Scientist: A tyrosine sits in a loop at one end of this site, with several binder side chains gathered around it. The target is a 6-phosphogluconate dehydrogenase C-terminal domain-containing protein from Candidatus Curtissbacteria, possibly just one domain of it.

Target sequence: MVHNGIEYGVMQSIGEGFGVLEKSPYNLDLVKVAKLYQQGTLNSGFMMQRTIEALEKDPKLSQIEGFIEASGEGQWTVEEAKKQNVPVEIIEASLNFRARSRTDKKVSSSFTARLVAALRNVFGGHPVRHIR

Starting minibinder: SKESDLLNDLLEKLTEKSDEFEKMDEEELKKEMFSILENLKKKYGMPELPPDFEKFVYNIIFDAFESYVIKIRLRNQ

How do they meet?

Colleague: All structures and outcomes here are computed, and none rests on a binding measurement. That tyrosine is the target's Y26, in a loop with N27, L28 and D29. A target helix follows, presenting K32, V33, K35 and L36, then a loop with Q39, G40 and T41. The binder lays helices 1 and 3 across this surface. Each design makes substitutions in the incumbent, the best binder so far, and is compared with it.

Scientist: Take L7M in helix 1 and F56I in helix 3. Both original side chains rest against the target's Y26 and L28. What happens?

Colleague: The design is inferior by the score, so the starting binder stays. M7 keeps only L28, and I56 only Y26. Both remain hydrophobic, but their shapes probably cover this patch less well.

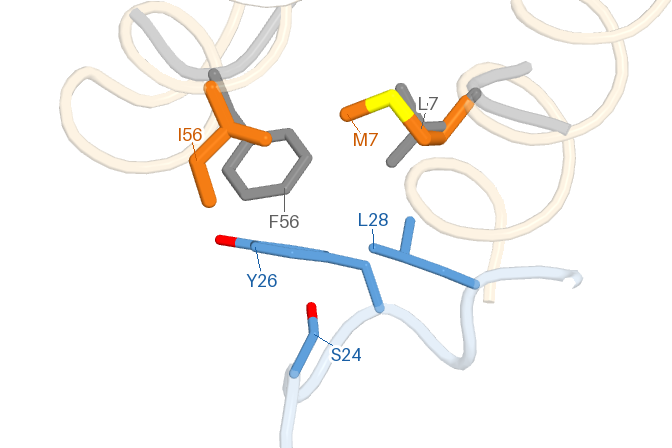
Binder substitutions F56I and L7M beside target S24, Y26 and L28, with old side chains gray, new ones orange and target residues blue. Here and below, any dashes link polar atoms that lie close in one sampled model; only those that persist from model to model count as bonds in the text.

Scientist: What about F53W and Y68S in helix 3? F53 touches target Y26, and Y68 touches target Q39.

Colleague: The pair is predicted to be harmless, with no real gain, and is not kept. W53 still meets Y26, though binder E3 no longer does. S68 has no lasting contact, while binder S18 settles against Q39. Another aromatic seems acceptable at 53, and the ring at 68 looks dispensable.

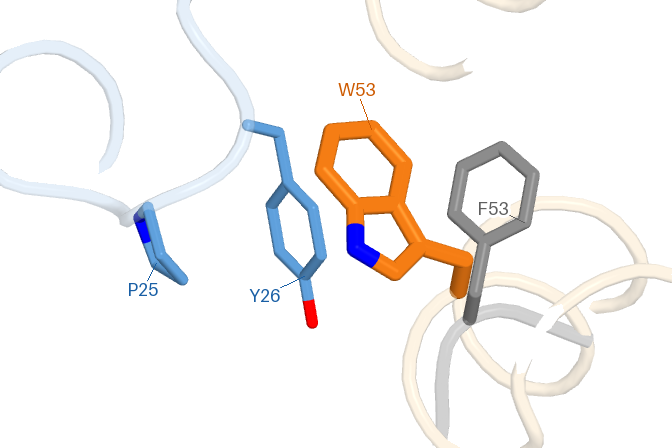
F53W beside target P25 and Y26.

Scientist: And L7N with S18A? L7 lies on the target's Y26 and L28, while S18, further along helix 1, only grazes Q39.

Colleague: The modelled interaction gets weaker, and the incumbent stands. N7 retains only L28, and binder E12 stops packing on target K32, although A18 now meets Q39 and binder K71 meets G40. A polar amide may leave L28 poorly covered when no neighbor compensates.

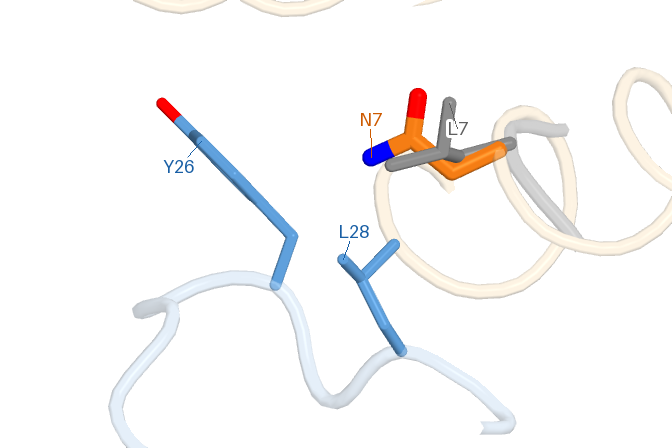
L7N beside target Y26 and L28.

Scientist: Consider N8H with D52I. N8 hydrogen-bonds to the target backbone at N27 and D29 and nestles against L28 and D29. D52, in helix 3, just brushes Y26.

Colleague: This design is far inferior by the score and is discarded. Its placement is too uncertain to read contacts from. An imidazole ring may be unable to reproduce the amide's backbone bonds, though D52I could contribute.

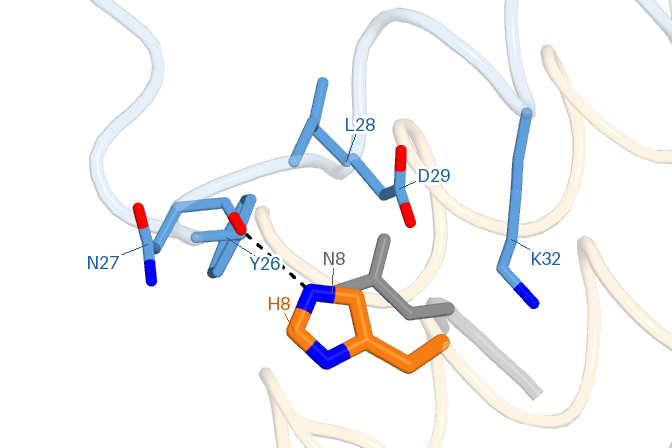
N8H beside target Y26, N27, L28, D29 and K32.

Scientist: Does N8Q behave differently, together with D52E and S67V? N8 has those backbone bonds, D52 skims Y26, and S67 in helix 3 lightly touches the target's Q39, G40 and T41.

Colleague: The combination is predicted to be very harmful, and the incumbent stays. Again no reliable arrangement emerges. Glutamine keeps the amide but adds a carbon, which could push it out of register with the loop. The other substitutions cloud that inference.

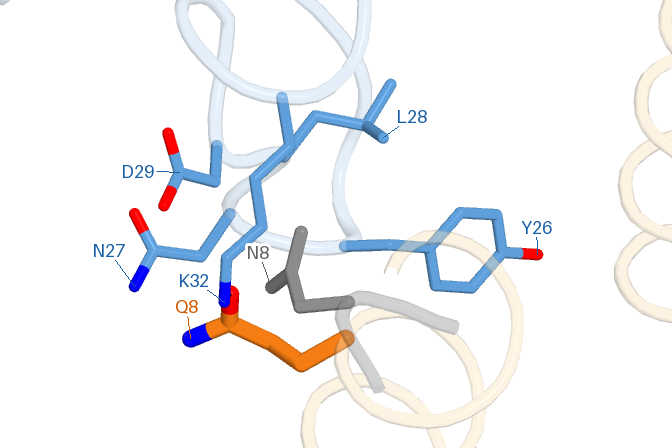
N8Q beside target Y26, N27, L28, D29 and K32.

Scientist: How do L7T, L11F and A64V fare? L7 covers the target's Y26 and L28, L11 in helix 1 meets K32 and V33, and A64 in helix 3 hardly reaches L36.

Colleague: The modelled interaction gets stronger, and this becomes the incumbent. F11 spans the target's L28, K32, V33 and L36, V64 packs against L36, and T7 only grazes L28. Binder S67 gains packing and a backbone hydrogen bond with target L42, and Y68 replaces K71 in bonding to the Q39 backbone. Plausibly the ring fills the hydrophobic patch and makes a leucine at 7 unnecessary, but the substitutions share the credit.

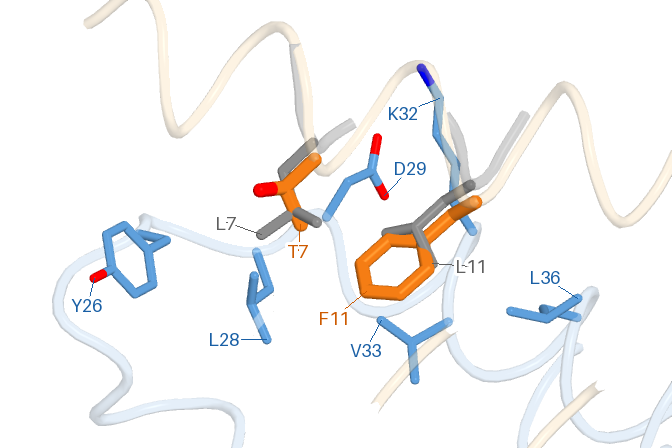
L11F and L7T beside target Y26, L28, D29, K32, V33 and L36.

Scientist: On that background, what of N8H with F53Q? N8 still bonds to the target backbone at N27 and D29, and F53 leans on Y26.

Colleague: By the score it is far inferior, so neither is kept. There is no trustworthy model of the complex. Losing both the asparagine and an aromatic partner for Y26 may loosen the hold on that loop.

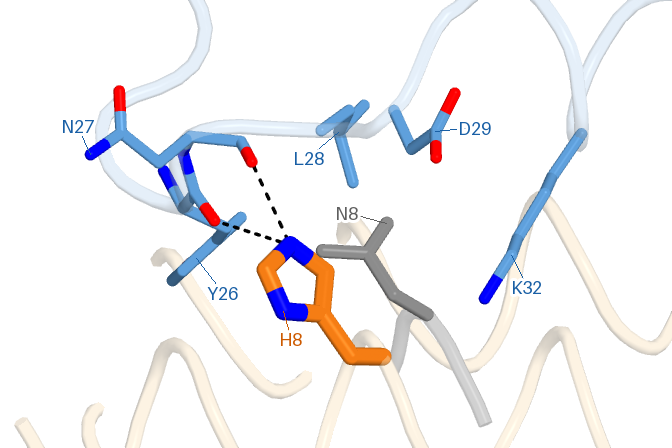
N8H beside target Y26, N27, L28, D29 and K32.

Scientist: Suppose N8D comes with E12Q. N8 holds the same loop, and its helix 1 neighbor E12 packs on target K32 and forms a salt bridge with it.

Colleague: The modelled interaction gets much weaker, leaving the incumbent in place. D8 keeps the backbone bond to D29 but loses the one to N27, and its negative charge sits near D29's own. Q12 scarcely touches K32. Other contacts shift, with binder F11 leaving L28. Charge repulsion and the missing salt bridge probably both matter. Aspartate also lacks asparagine's side-chain hydrogen-bond donor.

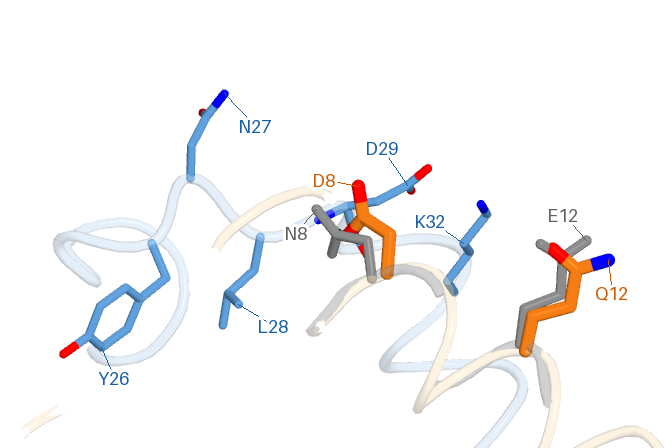
N8D and E12Q beside target Y26, N27, L28, D29 and K32.

Scientist: What about T15Y, S18N and V64H? T15 in helix 1 touches the target's K35 and Q39, S18 now bonds to the Q39 backbone, and V64 rests on L36.

Colleague: They are predicted to be harmful together and are dropped. Y15 adds L36 to its contacts, N18 bonds to and packs on Q39, and H64 stays on L36. However, binder F11 loses L28 and S67 loses L42. The added bulk may shift the binder, trading away contacts elsewhere.

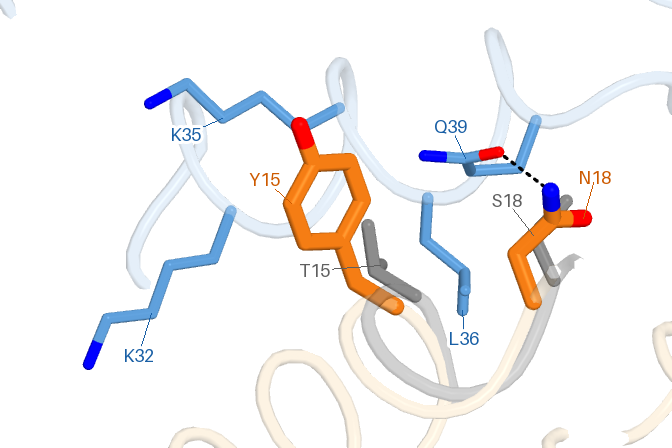
T15Y and S18N beside target K32, K35, L36 and Q39.

Scientist: Take S4P, F56W and K71Y. S4 in helix 1 touches target Y26 and bonds to its backbone, F56 lies on Y26 and L28, and K71 in helix 3 brushes Q39.

Colleague: The result is far inferior by the score, and the incumbent holds. The binder's position becomes uncertain. Proline removes the serine hydroxyl and tryptophan could crowd the loop, but no single cause can be picked out.

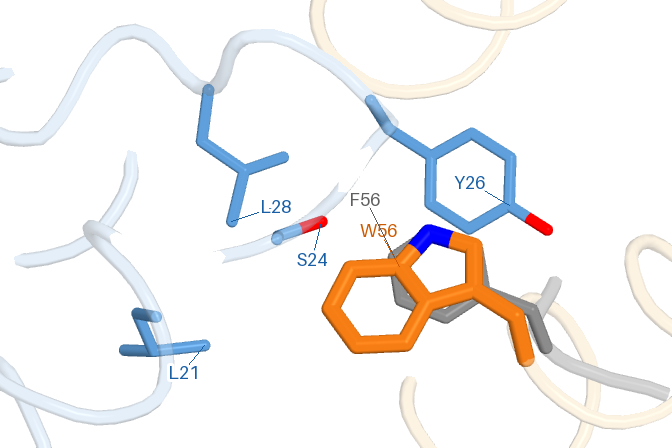
F56W beside target L21, S24, Y26 and L28.

Scientist: And T7Y with F11R? T7 grazes target L28, while F11 spreads over L28, K32, V33 and L36.

Colleague: These are predicted to be very harmful and are not adopted. No dependable complex is modelled. Arginine would bring a positive charge onto a hydrophobic patch beside K32, and tyrosine might be too bulky at 7.

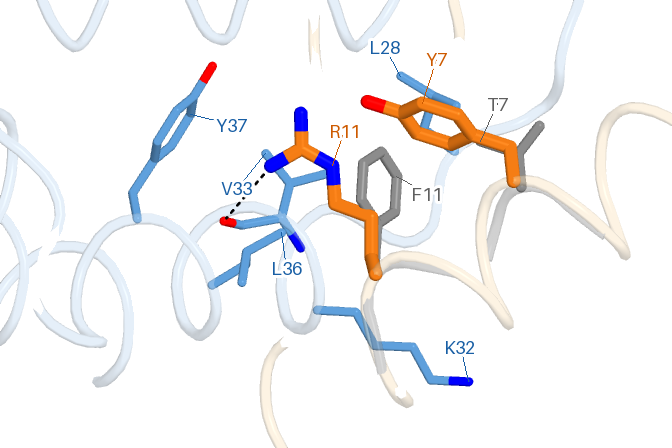
F11R and T7Y beside target L28, K32, V33, L36 and Y37.

Scientist: How about F11M, E12L and V64L? F11 covers that patch, E12 pairs with target K32, and V64 touches L36.

Colleague: The modelled interaction gets weaker, so the incumbent remains. M11 keeps K32, V33 and L36 but misses L28. L12 touches K32 without a salt bridge, and L64 stays on L36. Binder L14 loses L36, and S67 loses L42. Hydrophobic character alone seems a poor replacement for the ring's breadth and the acid's charge.

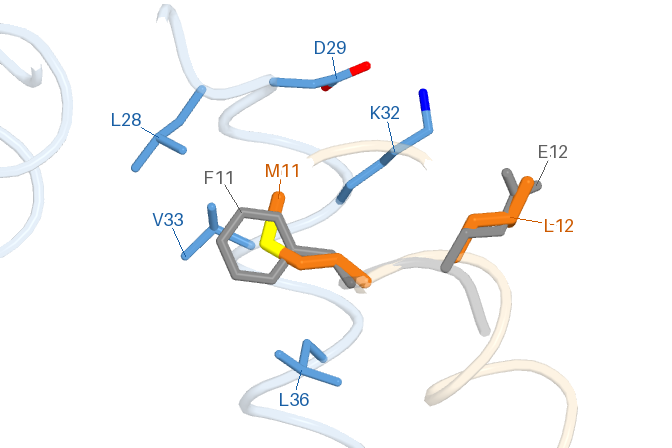
F11M and E12L beside target L28, D29, K32, V33 and L36.

Scientist: What do E3W and S18N do? E3, near the start of helix 1, lies against target Y26, and S18 bonds to the Q39 backbone.

Colleague: That design is inferior by the score and is set aside. W3 still meets Y26, and N18 bonds to and packs on Q39, but binder F11 loses L28. The same loss accompanied S18N earlier, which hints at a small displacement without isolating its cause.

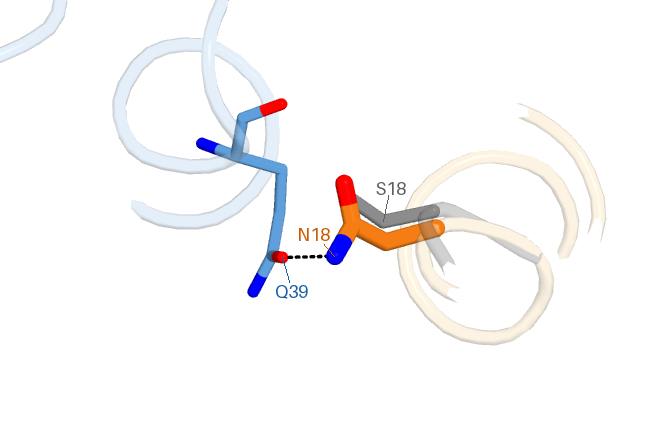
S18N beside target Q39.

Scientist: Consider E12D with V64H. E12 has its salt bridge to target K32, and V64 sits on L36.

Colleague: The pair is predicted to be helpful, giving a new incumbent. D12 preserves the salt bridge and packing with K32, and H64 stays on L36. Binder S18 gains packing on Q39, while T15 loses K35 and S67 loses L42. The shorter acid might hold the lysine with less flexibility, but the contacts do not clearly explain the gain.

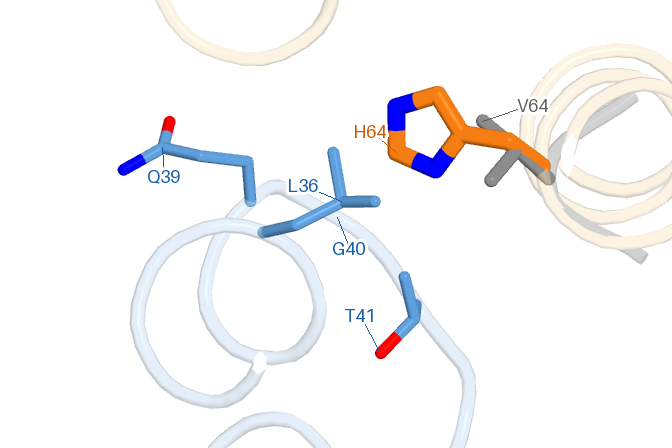
V64H beside target L36, Q39, G40 and T41.

Scientist: What follows from F53I and K71H? F53 leans on target Y26, and K71 now only skims G40.

Colleague: The modelled interaction gets much weaker, and both are rejected. I53 still touches Y26 and H71 bonds to the G40 backbone, while binder E3 loses Y26. Those changes hardly explain so large a drop. Since tryptophan was tolerated at 53, Y26 may prefer an aromatic partner, though K71H could be responsible.

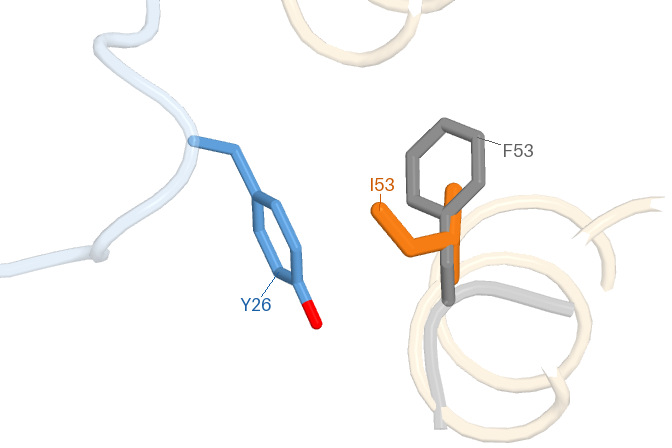
F53I beside target Y26.

Scientist: And F62G with H64V? F62 in helix 3 makes no persistent contact with the target, and H64 rests on L36.

Colleague: The design is about level by the score, so the incumbent keeps F62 and H64. G62 also stays off the target, and V64 meets L36. Valine and histidine look similarly acceptable there, which points tentatively to E12D for the earlier gain.

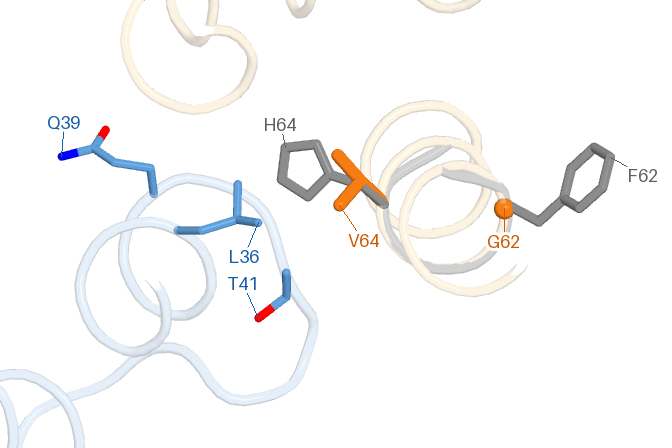
H64V and F62G, with target L36, Q39 and T41.

Scientist: How about S18A with E22R? S18 bonds to and packs on target Q39, while the binder's E22, further along helix 1, has no stable target contact.

Colleague: This design is superior by the score and becomes the incumbent. A18 keeps the packing, R22 hydrogen-bonds to Q39, and binder K71 gains a bond to the G40 backbone. Arginine's long reach probably lets it take over the polar role while alanine supports the helix, though neither is tested alone.

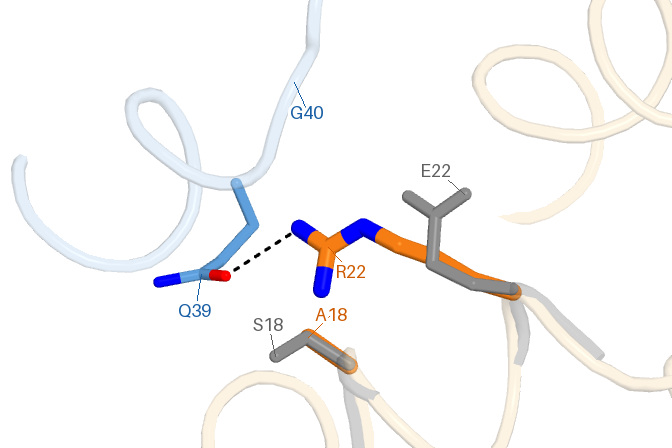
S18A and E22R beside target Q39 and G40.

Scientist: What about A18D, S67A and K71R? A18 touches target Q39, S67 touches T41, and K71 bonds to the G40 backbone.

Colleague: They are predicted to be harmful, and the incumbent is retained. D18 and A67 keep those contacts, and R71 keeps the bond while adding packing on G40. But binder R22 loses its bond to Q39. Aspartate, one helical turn away, may draw the arginine off the target.

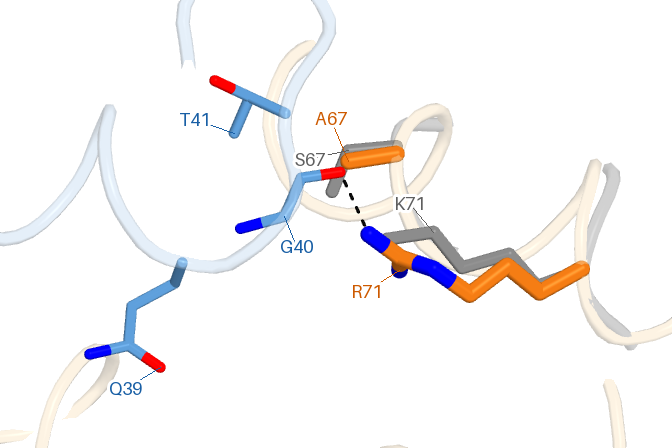
K71R and S67A beside target Q39, G40 and T41.

Scientist: Which design comes out best overall?

Colleague: The one carrying L7T, L11F, E12D, S18A, E22R and A64H. It is far superior to the start by the score, and its interface is predicted with confidence.

Final sequence: SKESDLTNDLFDKLTEKADEFRKMDEEELKKEMFSILENLKKKYGMPELPPDFEKFVYNIIFDHFESYVIKIRLRNQ

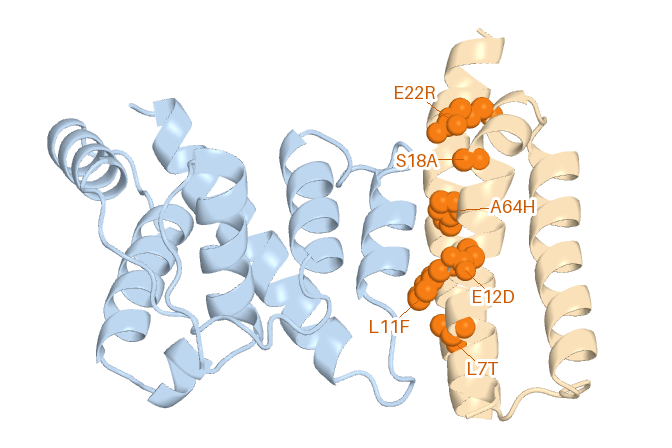
The whole final complex, with the target pale blue, the binder pale orange and side chains that differ from the start as orange spheres.

Scientist: So what does this target want from a binder?

Colleague: The predictions favor asparagine at binder position 8, bonded to the target backbone at N27 and D29. Every design replacing it falls far behind, though each carries other substitutions. Around target Y26, they favor S4 for backbone bonds and aromatic rings at 53 and 56. Phenylalanine at 11 covers the target's L28, K32, V33 and L36, with a small threonine accepted beside it at 7. Position 12 suits an acid facing K32, with aspartate in the best design. Valine or histidine serves at 64, against L36. At the far loop, the favored arrangement has binder A18 and R22 on Q39 and K71 on the G40 backbone.

The predictions argue against a negative charge beside target D29, a positive charge on the hydrophobic patch, removing the acid opposite K32, and larger side chains at binder positions 15 and 18. An added contact appears to be worth little if the binder loses its fit elsewhere.